Engineer: The target is a STAS/SEC14 domain-containing protein from Flavobacteriales: MSNLLTFPFGKVTVHDNYIIVVMNEGIVVTPDFNSVLEDIAKTYFSNKAFVYITHRINSYSVDPNIYFKTSQITNLKGFAVVTGDKLYRDNVALEKTFFSKPFKSFAQLNKAIDWANNLLESN

The starting binder is a nanobody: QVQLVESGGGLVQPGGSLRLSCVDSRSTFDYDVMNWYRQAPGKERELVAALNKYGIARYADSVKGRFTISRDNAKNTVYLQMRDLKPEDTAVYYCNLVNHDDPRDQPWGQGTQVTVSS

Structure prediction before any mutation:
């Protein structure tokens, strides 16, 4: 069972072991987003681990300073980026170095979901 | 198998300083992110400092301005310089190295105790 949450920045679908985030076109993701993610982690994952999956359907900007605060969320165990843009997947190299936990990019959403499930089983 | 050895902990009075070291026993020091965590009794382990391979450091709000993370690639060592120590900094401190290209290559040390008390 999944829950759909709608925000000014985009939509979050909450699943049992992961969330899928789709950011709206043209936004800038800043550290202020982290308070929303902290609330989701506390509300839906209070006694279990989860993985953050961002499905980059739209074009938007990320302030890489967000990733340290995201890394501080104790039950967040990994971060996956899903994008069809090969140049973006290749250019995520700098972005991932700001995240203190496992971080991986994928072309397909189902592969990110498989990775998320495997990561949580290893833990 | 433990690859990382932390050292430099100890007992210190409030306002004092300590420098923690984390030595990677392997000859290769090629990680994306180098982290310091701490865990106080009865609390969850928390990320206090991170340094990426490009030299950009980030800190938890509770330690900003007091702690400095750095590294020496020639010595395969990560440091945490702690100044103006407070009783709430009392914890076991752990280093952790992250290689995003190999999720199994994310070693932790055994920890070093820091105790801040008068």

Where do they meet?

Analyst: All structures and binding effects here are computed predictions, not measurements. Numbering runs sequentially along each chain, without an antibody scheme.

The site includes a target helix carrying Asn65, Phe68 and Gln72, another carrying Lys96, Thr97 and Phe98, and the loop from Phe99 to Pro102 that leads into a strand at Phe103. The binder's CDR1 meets target Thr97 and Ser100, CDR2 spans both helices, and CDR3 reaches target Lys96 and the nearby backbone. Binder Leu47, in the framework, rests against the first helix.

Engineer: Give a verdict on the binder mutation p.Asn52Ile: tighter, looser, or the same predicted binding?

Analyst: Much looser, by prediction. Binder Asn52, in CDR2, lies against target Thr97 and hydrogen-bonds to it. With isoleucine, no reliable bound arrangement emerges. A hydrocarbon side chain cannot make that bond, which may explain the loss. The starting design remains the running best.

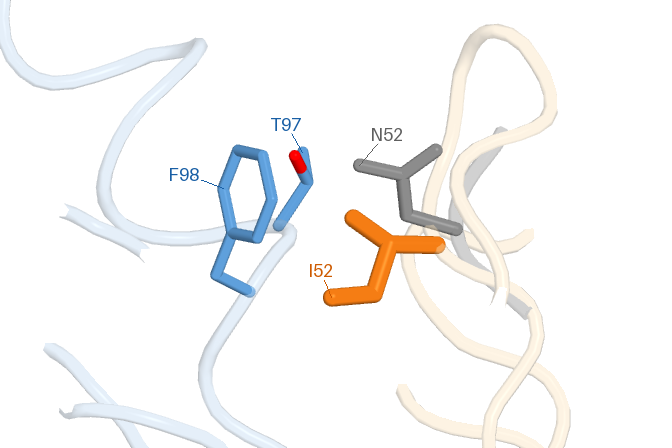
The mutation p.Asn52Ile is overlaid on the earlier pose, with the old side chain gray, the new one orange, and target Thr97 and Phe98 blue. Throughout, dashed lines are the polar contacts of just the one model drawn; some don't hold up in repeat predictions, and the text doesn't count them.

Engineer: Tell me whether p.Ala50Ile leaves the nanobody binding better or worse than the running best.

Analyst: Worse, as modelled, so alanine stays. Binder Ala50, in CDR2, touches target Phe68, and isoleucine also reaches target Phe99 and Ser100. Binder Tyr37 gains a hydrogen bond to target Ser100, but binder Asn35 loses one to that serine, and the backbone bond between binder Leu47 and target Gln72 disappears. The extra bulk seems to unsettle its neighbours.

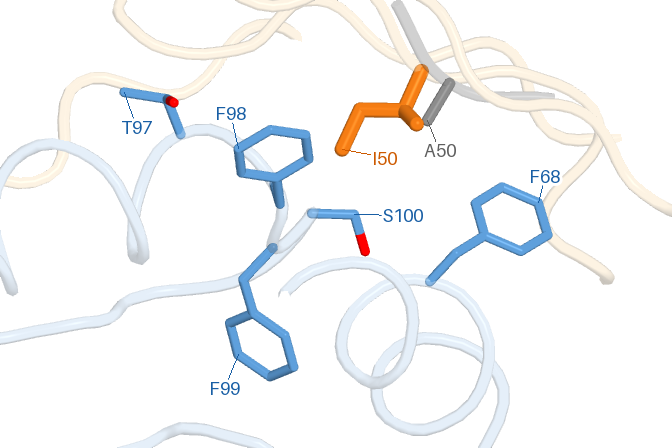
The mutation p.Ala50Ile is shown with target Phe68, Phe99 and Ser100.

Engineer: True or false: the p.Asn35Tyr design would outperform the running best in binding the target.

Analyst: False, it is predicted to underperform badly. Binder Asn35, in CDR1, hydrogen-bonds to both the side chain and backbone of target Ser100. The tyrosine design has no dependable placement on the target, plausibly because the ring is too large for this spot.

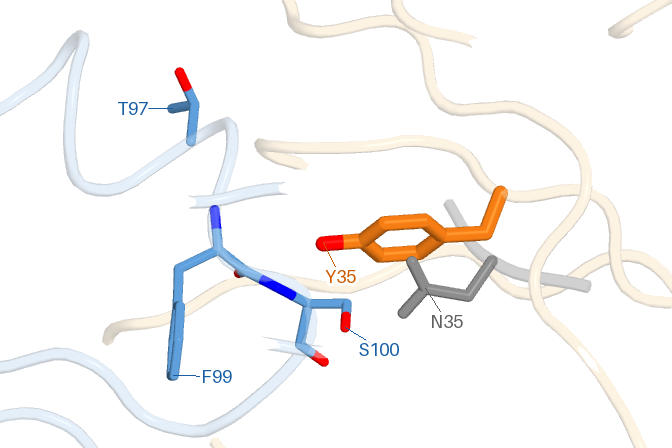
The mutation p.Asn35Tyr is shown with target Thr97, Phe99 and Ser100.

Engineer: If p.Asn35Val were the only difference from the running best, would binding remain the same?

Analyst: No, predicted binding would decrease. Valine still touches target Ser100 but makes neither of asparagine's hydrogen bonds. Binder Tyr37 picks up a bond to that serine, while binder Leu47 loses its contact there and its backbone bond with target Gln72. Valine apparently fits without replacing the amide's chemistry.

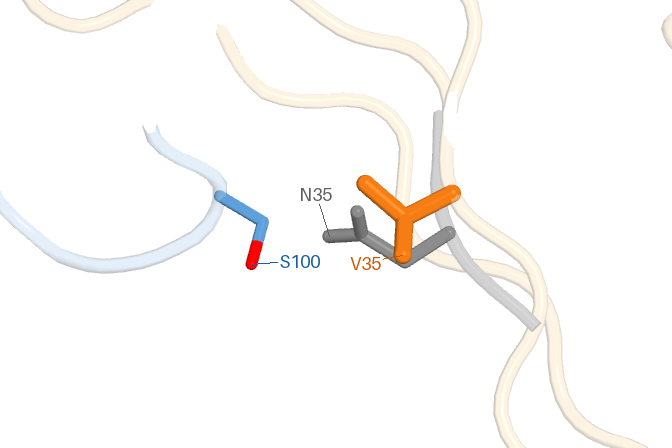
The mutation p.Asn35Val is shown with target Ser100.

Engineer: Your verdict on p.Asn52Val: tighter, looser, or the same?

Analyst: Much looser, as computed. Valine removes the amide that bonds to target Thr97, and the binder finds no convincing position. Since it is smaller than isoleucine and also fares badly, lost polarity or branching near the backbone is a likelier cause than size alone.

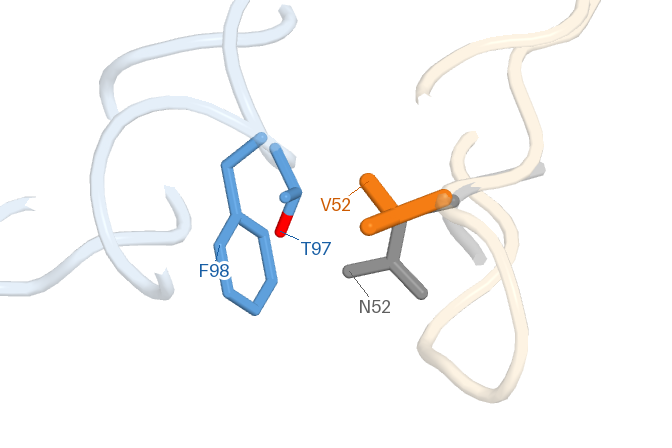
The mutation p.Asn52Val is overlaid on the earlier pose beside target Thr97 and Phe98.

Engineer: Does p.Lys53Arg leave binding better or worse than the running best?

Analyst: Far worse, in the prediction. Binder Lys53, in CDR2, leans on target Thr97, whereas the arginine design yields no trustworthy complex. Both side chains are positive, and the contacts do not explain so large an effect.

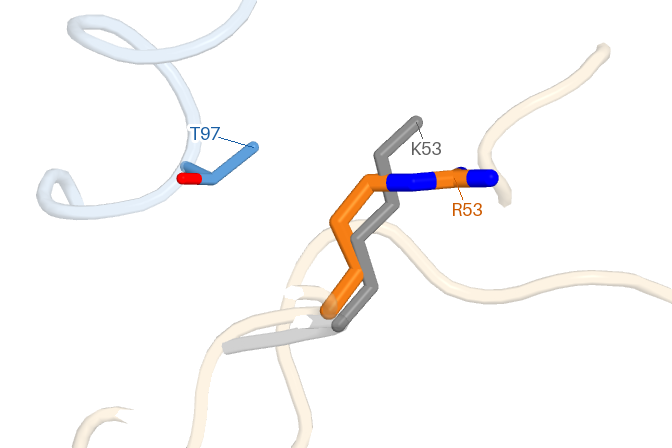
The mutation p.Lys53Arg is overlaid on the earlier pose beside target Thr97.

Engineer: True or false: p.Val33Pro would outperform the running best.

Analyst: True, it is predicted to bind better, and it becomes the running best. Binder Val33, in CDR1, touches target Thr97. Proline keeps that contact and adds target Phe99 and Ser100. In CDR3, binder Val98 now meets target Ser100 and Lys101, and binder Pro103 meets target Pro102.

In exchange, binder Asn35 and His100 lose their bonds to the backbone of target Ser100 and Phe99, respectively, and binder Asp101 loses its salt bridge with target Lys96. The compact, rigid ring may seat the binder against the target loop well enough to outweigh those losses.

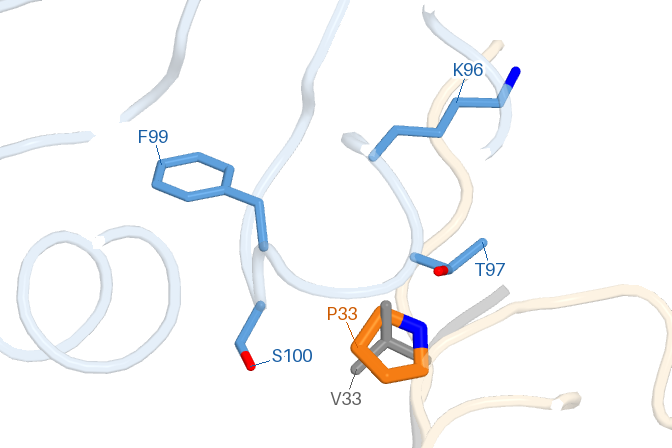
The mutation p.Val33Pro is shown with target Lys96, Thr97, Phe99 and Ser100.

Engineer: With p.Pro33Arg as the only difference from the running best, would binding stay the same?

Analyst: No, it is expected to fall sharply, so proline stays. The ring nestles against target Thr97, Phe99 and Ser100, while arginine leaves the binder's placement uncertain. A long, charged side chain probably suits this close contact poorly, especially near target Lys96 and Lys101.

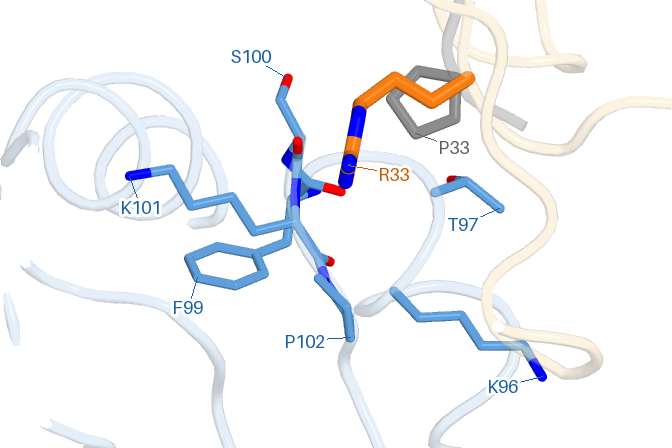
The mutation p.Pro33Arg is overlaid on the earlier pose beside target Lys96, Thr97, Phe99, Ser100 and Lys101.

Engineer: Give a verdict on p.Ala50Pro: tighter, looser, or the same?

Analyst: Much looser, as modelled. Binder Ala50 sits against target Phe68, and with proline no credible complex appears. Proline removes a backbone hydrogen-bond donor and restricts the chain, which may distort this part of the nanobody.

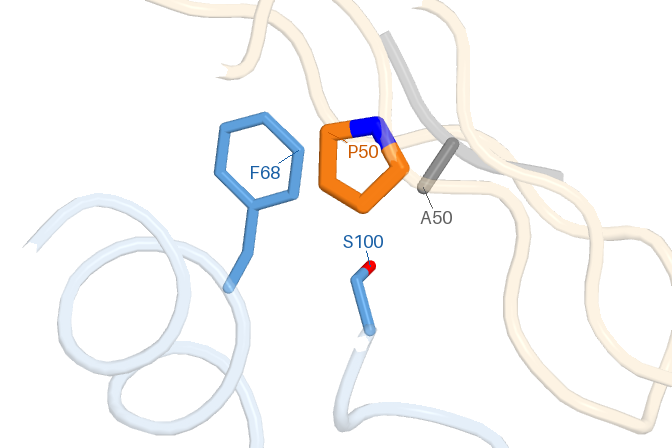
The mutation p.Ala50Pro is overlaid on the earlier pose beside target Phe68 and Ser100.

Engineer: Tell me whether p.Tyr59Arg binds better or worse than the running best.

Analyst: Better, by prediction, and it is carried forward with binder Pro33. This CDR2 position only grazes target Phe68, whether it holds an aromatic tyrosine or a positive arginine. Direct contacts do not account for the gain.

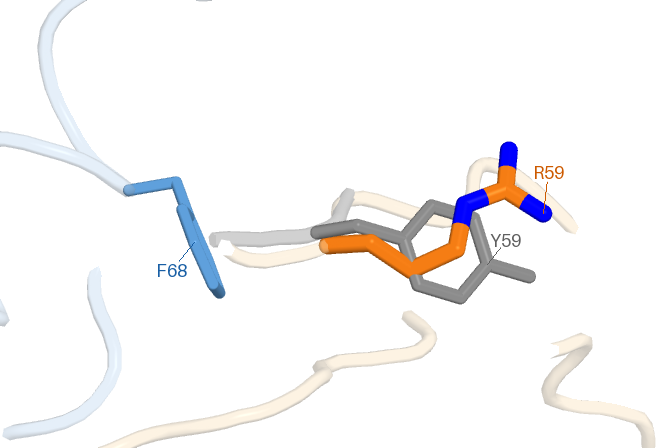
The mutation p.Tyr59Arg is shown with target Phe68.

Engineer: True or false: the p.Asn35Ser design would outperform the running best.

Analyst: False, its computed binding is far weaker. In the running best, binder Asn35 still touches and hydrogen-bonds to target Ser100. The serine design cannot be placed reliably. Serine is polar too, but may be too short to bridge the gap.

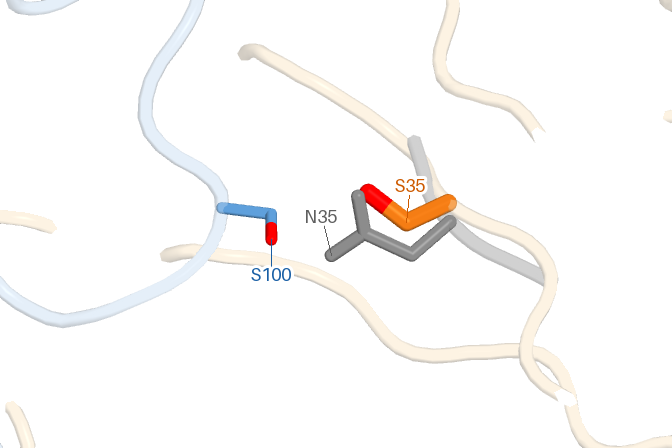
The mutation p.Asn35Ser is shown with target Ser100.

Engineer: If p.Arg58Asn were the only change, would binding remain the same?

Analyst: No, predicted binding would increase, so it joins binder Pro33 and Arg59 in the running best. Binder Arg58, in CDR2, hydrogen-bonds to target Asn65 and touches target Phe68. Asparagine keeps only the phenylalanine contact, and binder His100 loses its contact with target Pro102. Those losses do not explain an improvement, though a shorter, neutral side chain might sit more easily beside binder Arg59.

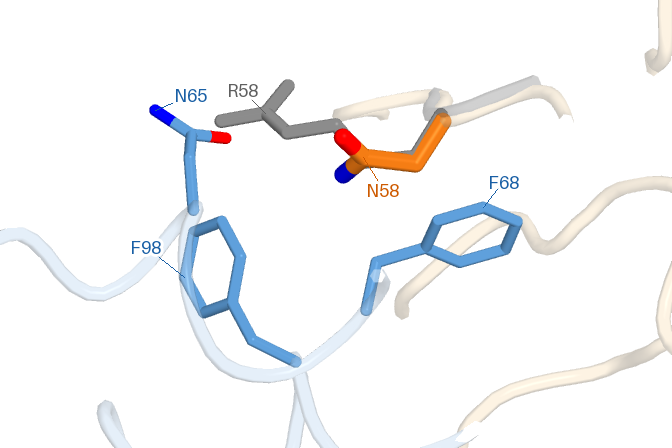
The mutation p.Arg58Asn is shown with target Asn65, Phe68 and Phe98.

Engineer: What is the verdict on p.Asp101Ser: tighter, looser, or the same?

Analyst: Much looser, in the prediction. In the running best, binder Asp101, in CDR3, merely brushes target Lys104. With serine the binder shifts, and the new residue lies against target Tyr60 and bonds to its backbone. Aspartate may help hold the loop's shape or orient the binder through its charge, despite making little direct contact.

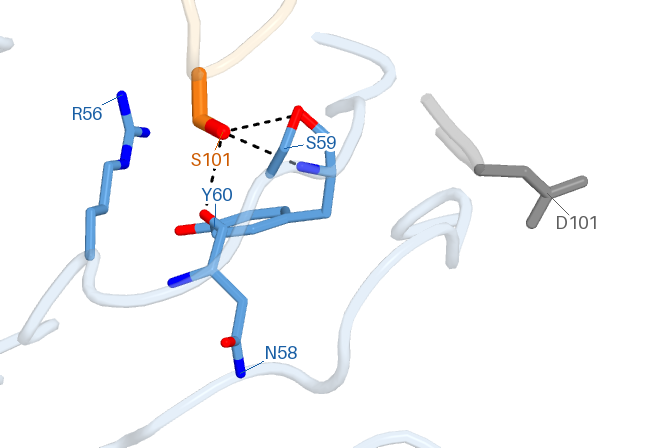
The mutation p.Asp101Ser is shown in an overlay with target Arg56, Asn58, Ser59 and Tyr60.

Engineer: Does p.Asn35Asp bind better or worse than the running best?

Analyst: Far worse, as computed. Binder Asn35 bonds to target Ser100, but the aspartate design has no well-defined bound position. The two side chains are nearly the same size, which points to the added charge or the missing hydrogen-bond donor.

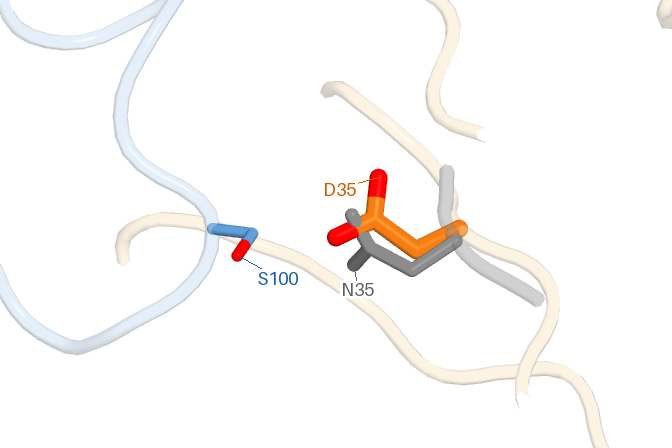
The mutation p.Asn35Asp is shown with target Ser100.

Engineer: True or false: p.His100Asp would outperform the running best.

Analyst: False, it is predicted to bind far more weakly. Binder His100, in CDR3, lies against target Lys96 and Phe103 and bonds to the backbone of each. Aspartate still touches both and bonds to the phenylalanine, but trades the lysine backbone bond for a salt bridge.

Binder Asn35 regains its bond to the backbone of target Ser100. However, binder Pro33 parts from target Thr97, binder Val98 parts from target Ser100, and binder Leu47 loses its backbone bond with target Gln72. The new charge pair apparently cannot make up for a poorer overall fit.

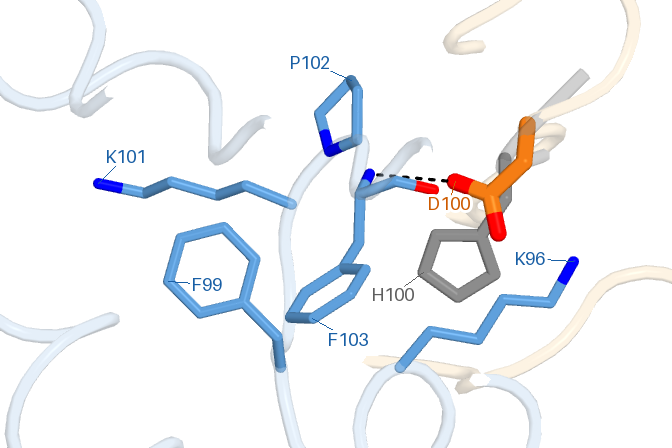
The mutation p.His100Asp is shown with target Lys96, Pro102 and Phe103.

Engineer: Which design is best overall?

Analyst: The one carrying p.Val33Pro, p.Arg58Asn and p.Tyr59Arg. It is predicted to bind far better than the start, with a confidently modelled interface. Its sequence is: QVQLVESGGGLVQPGGSLRLSCVDSRSTFDYDPMNWYRQAPGKERELVAALNKYGIANRADSVKGRFTISRDNAKNTVYLQMRDLKPEDTAVYYCNLVNHDDPRDQPWGQGTQVTVSS

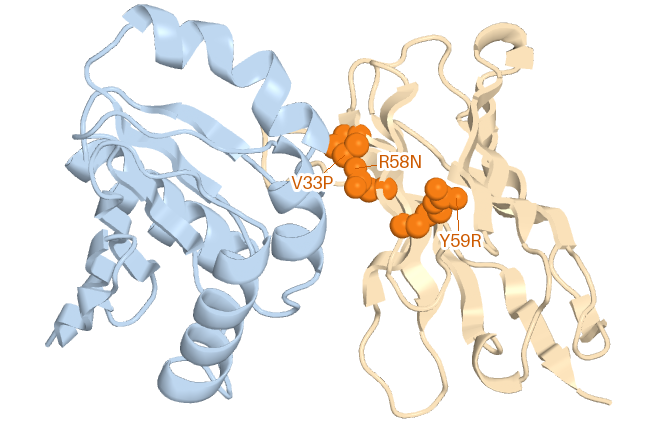
The whole final complex shows the target in pale blue and the binder in pale orange, with side chains that differ from the start as orange spheres.

Engineer: What does this target want from a binder?

Analyst: The predictions favor a close fit around target Thr97, Phe99 and Ser100, with compact proline at binder position 33 and neutral amides at 35 and 52 to supply hydrogen bonds. They favor histidine over aspartate at binder position 100, bonding to the backbone of target Lys96 and Phe103.

Against target Phe68, they favor the binder's small Ala50 and neutral Asn58, alongside its Leu47, whose replacements are untested. Binder Lys53, Arg59 and Asp101 are also preferred over the alternatives tried, despite little direct contact.

They disfavor branched hydrophobic residues at binder position 52, bulk or proline at 50, arginine at 33, and changes of size, polarity or charge at 35. An added contact or salt bridge is unlikely to help if it disturbs the surrounding interface.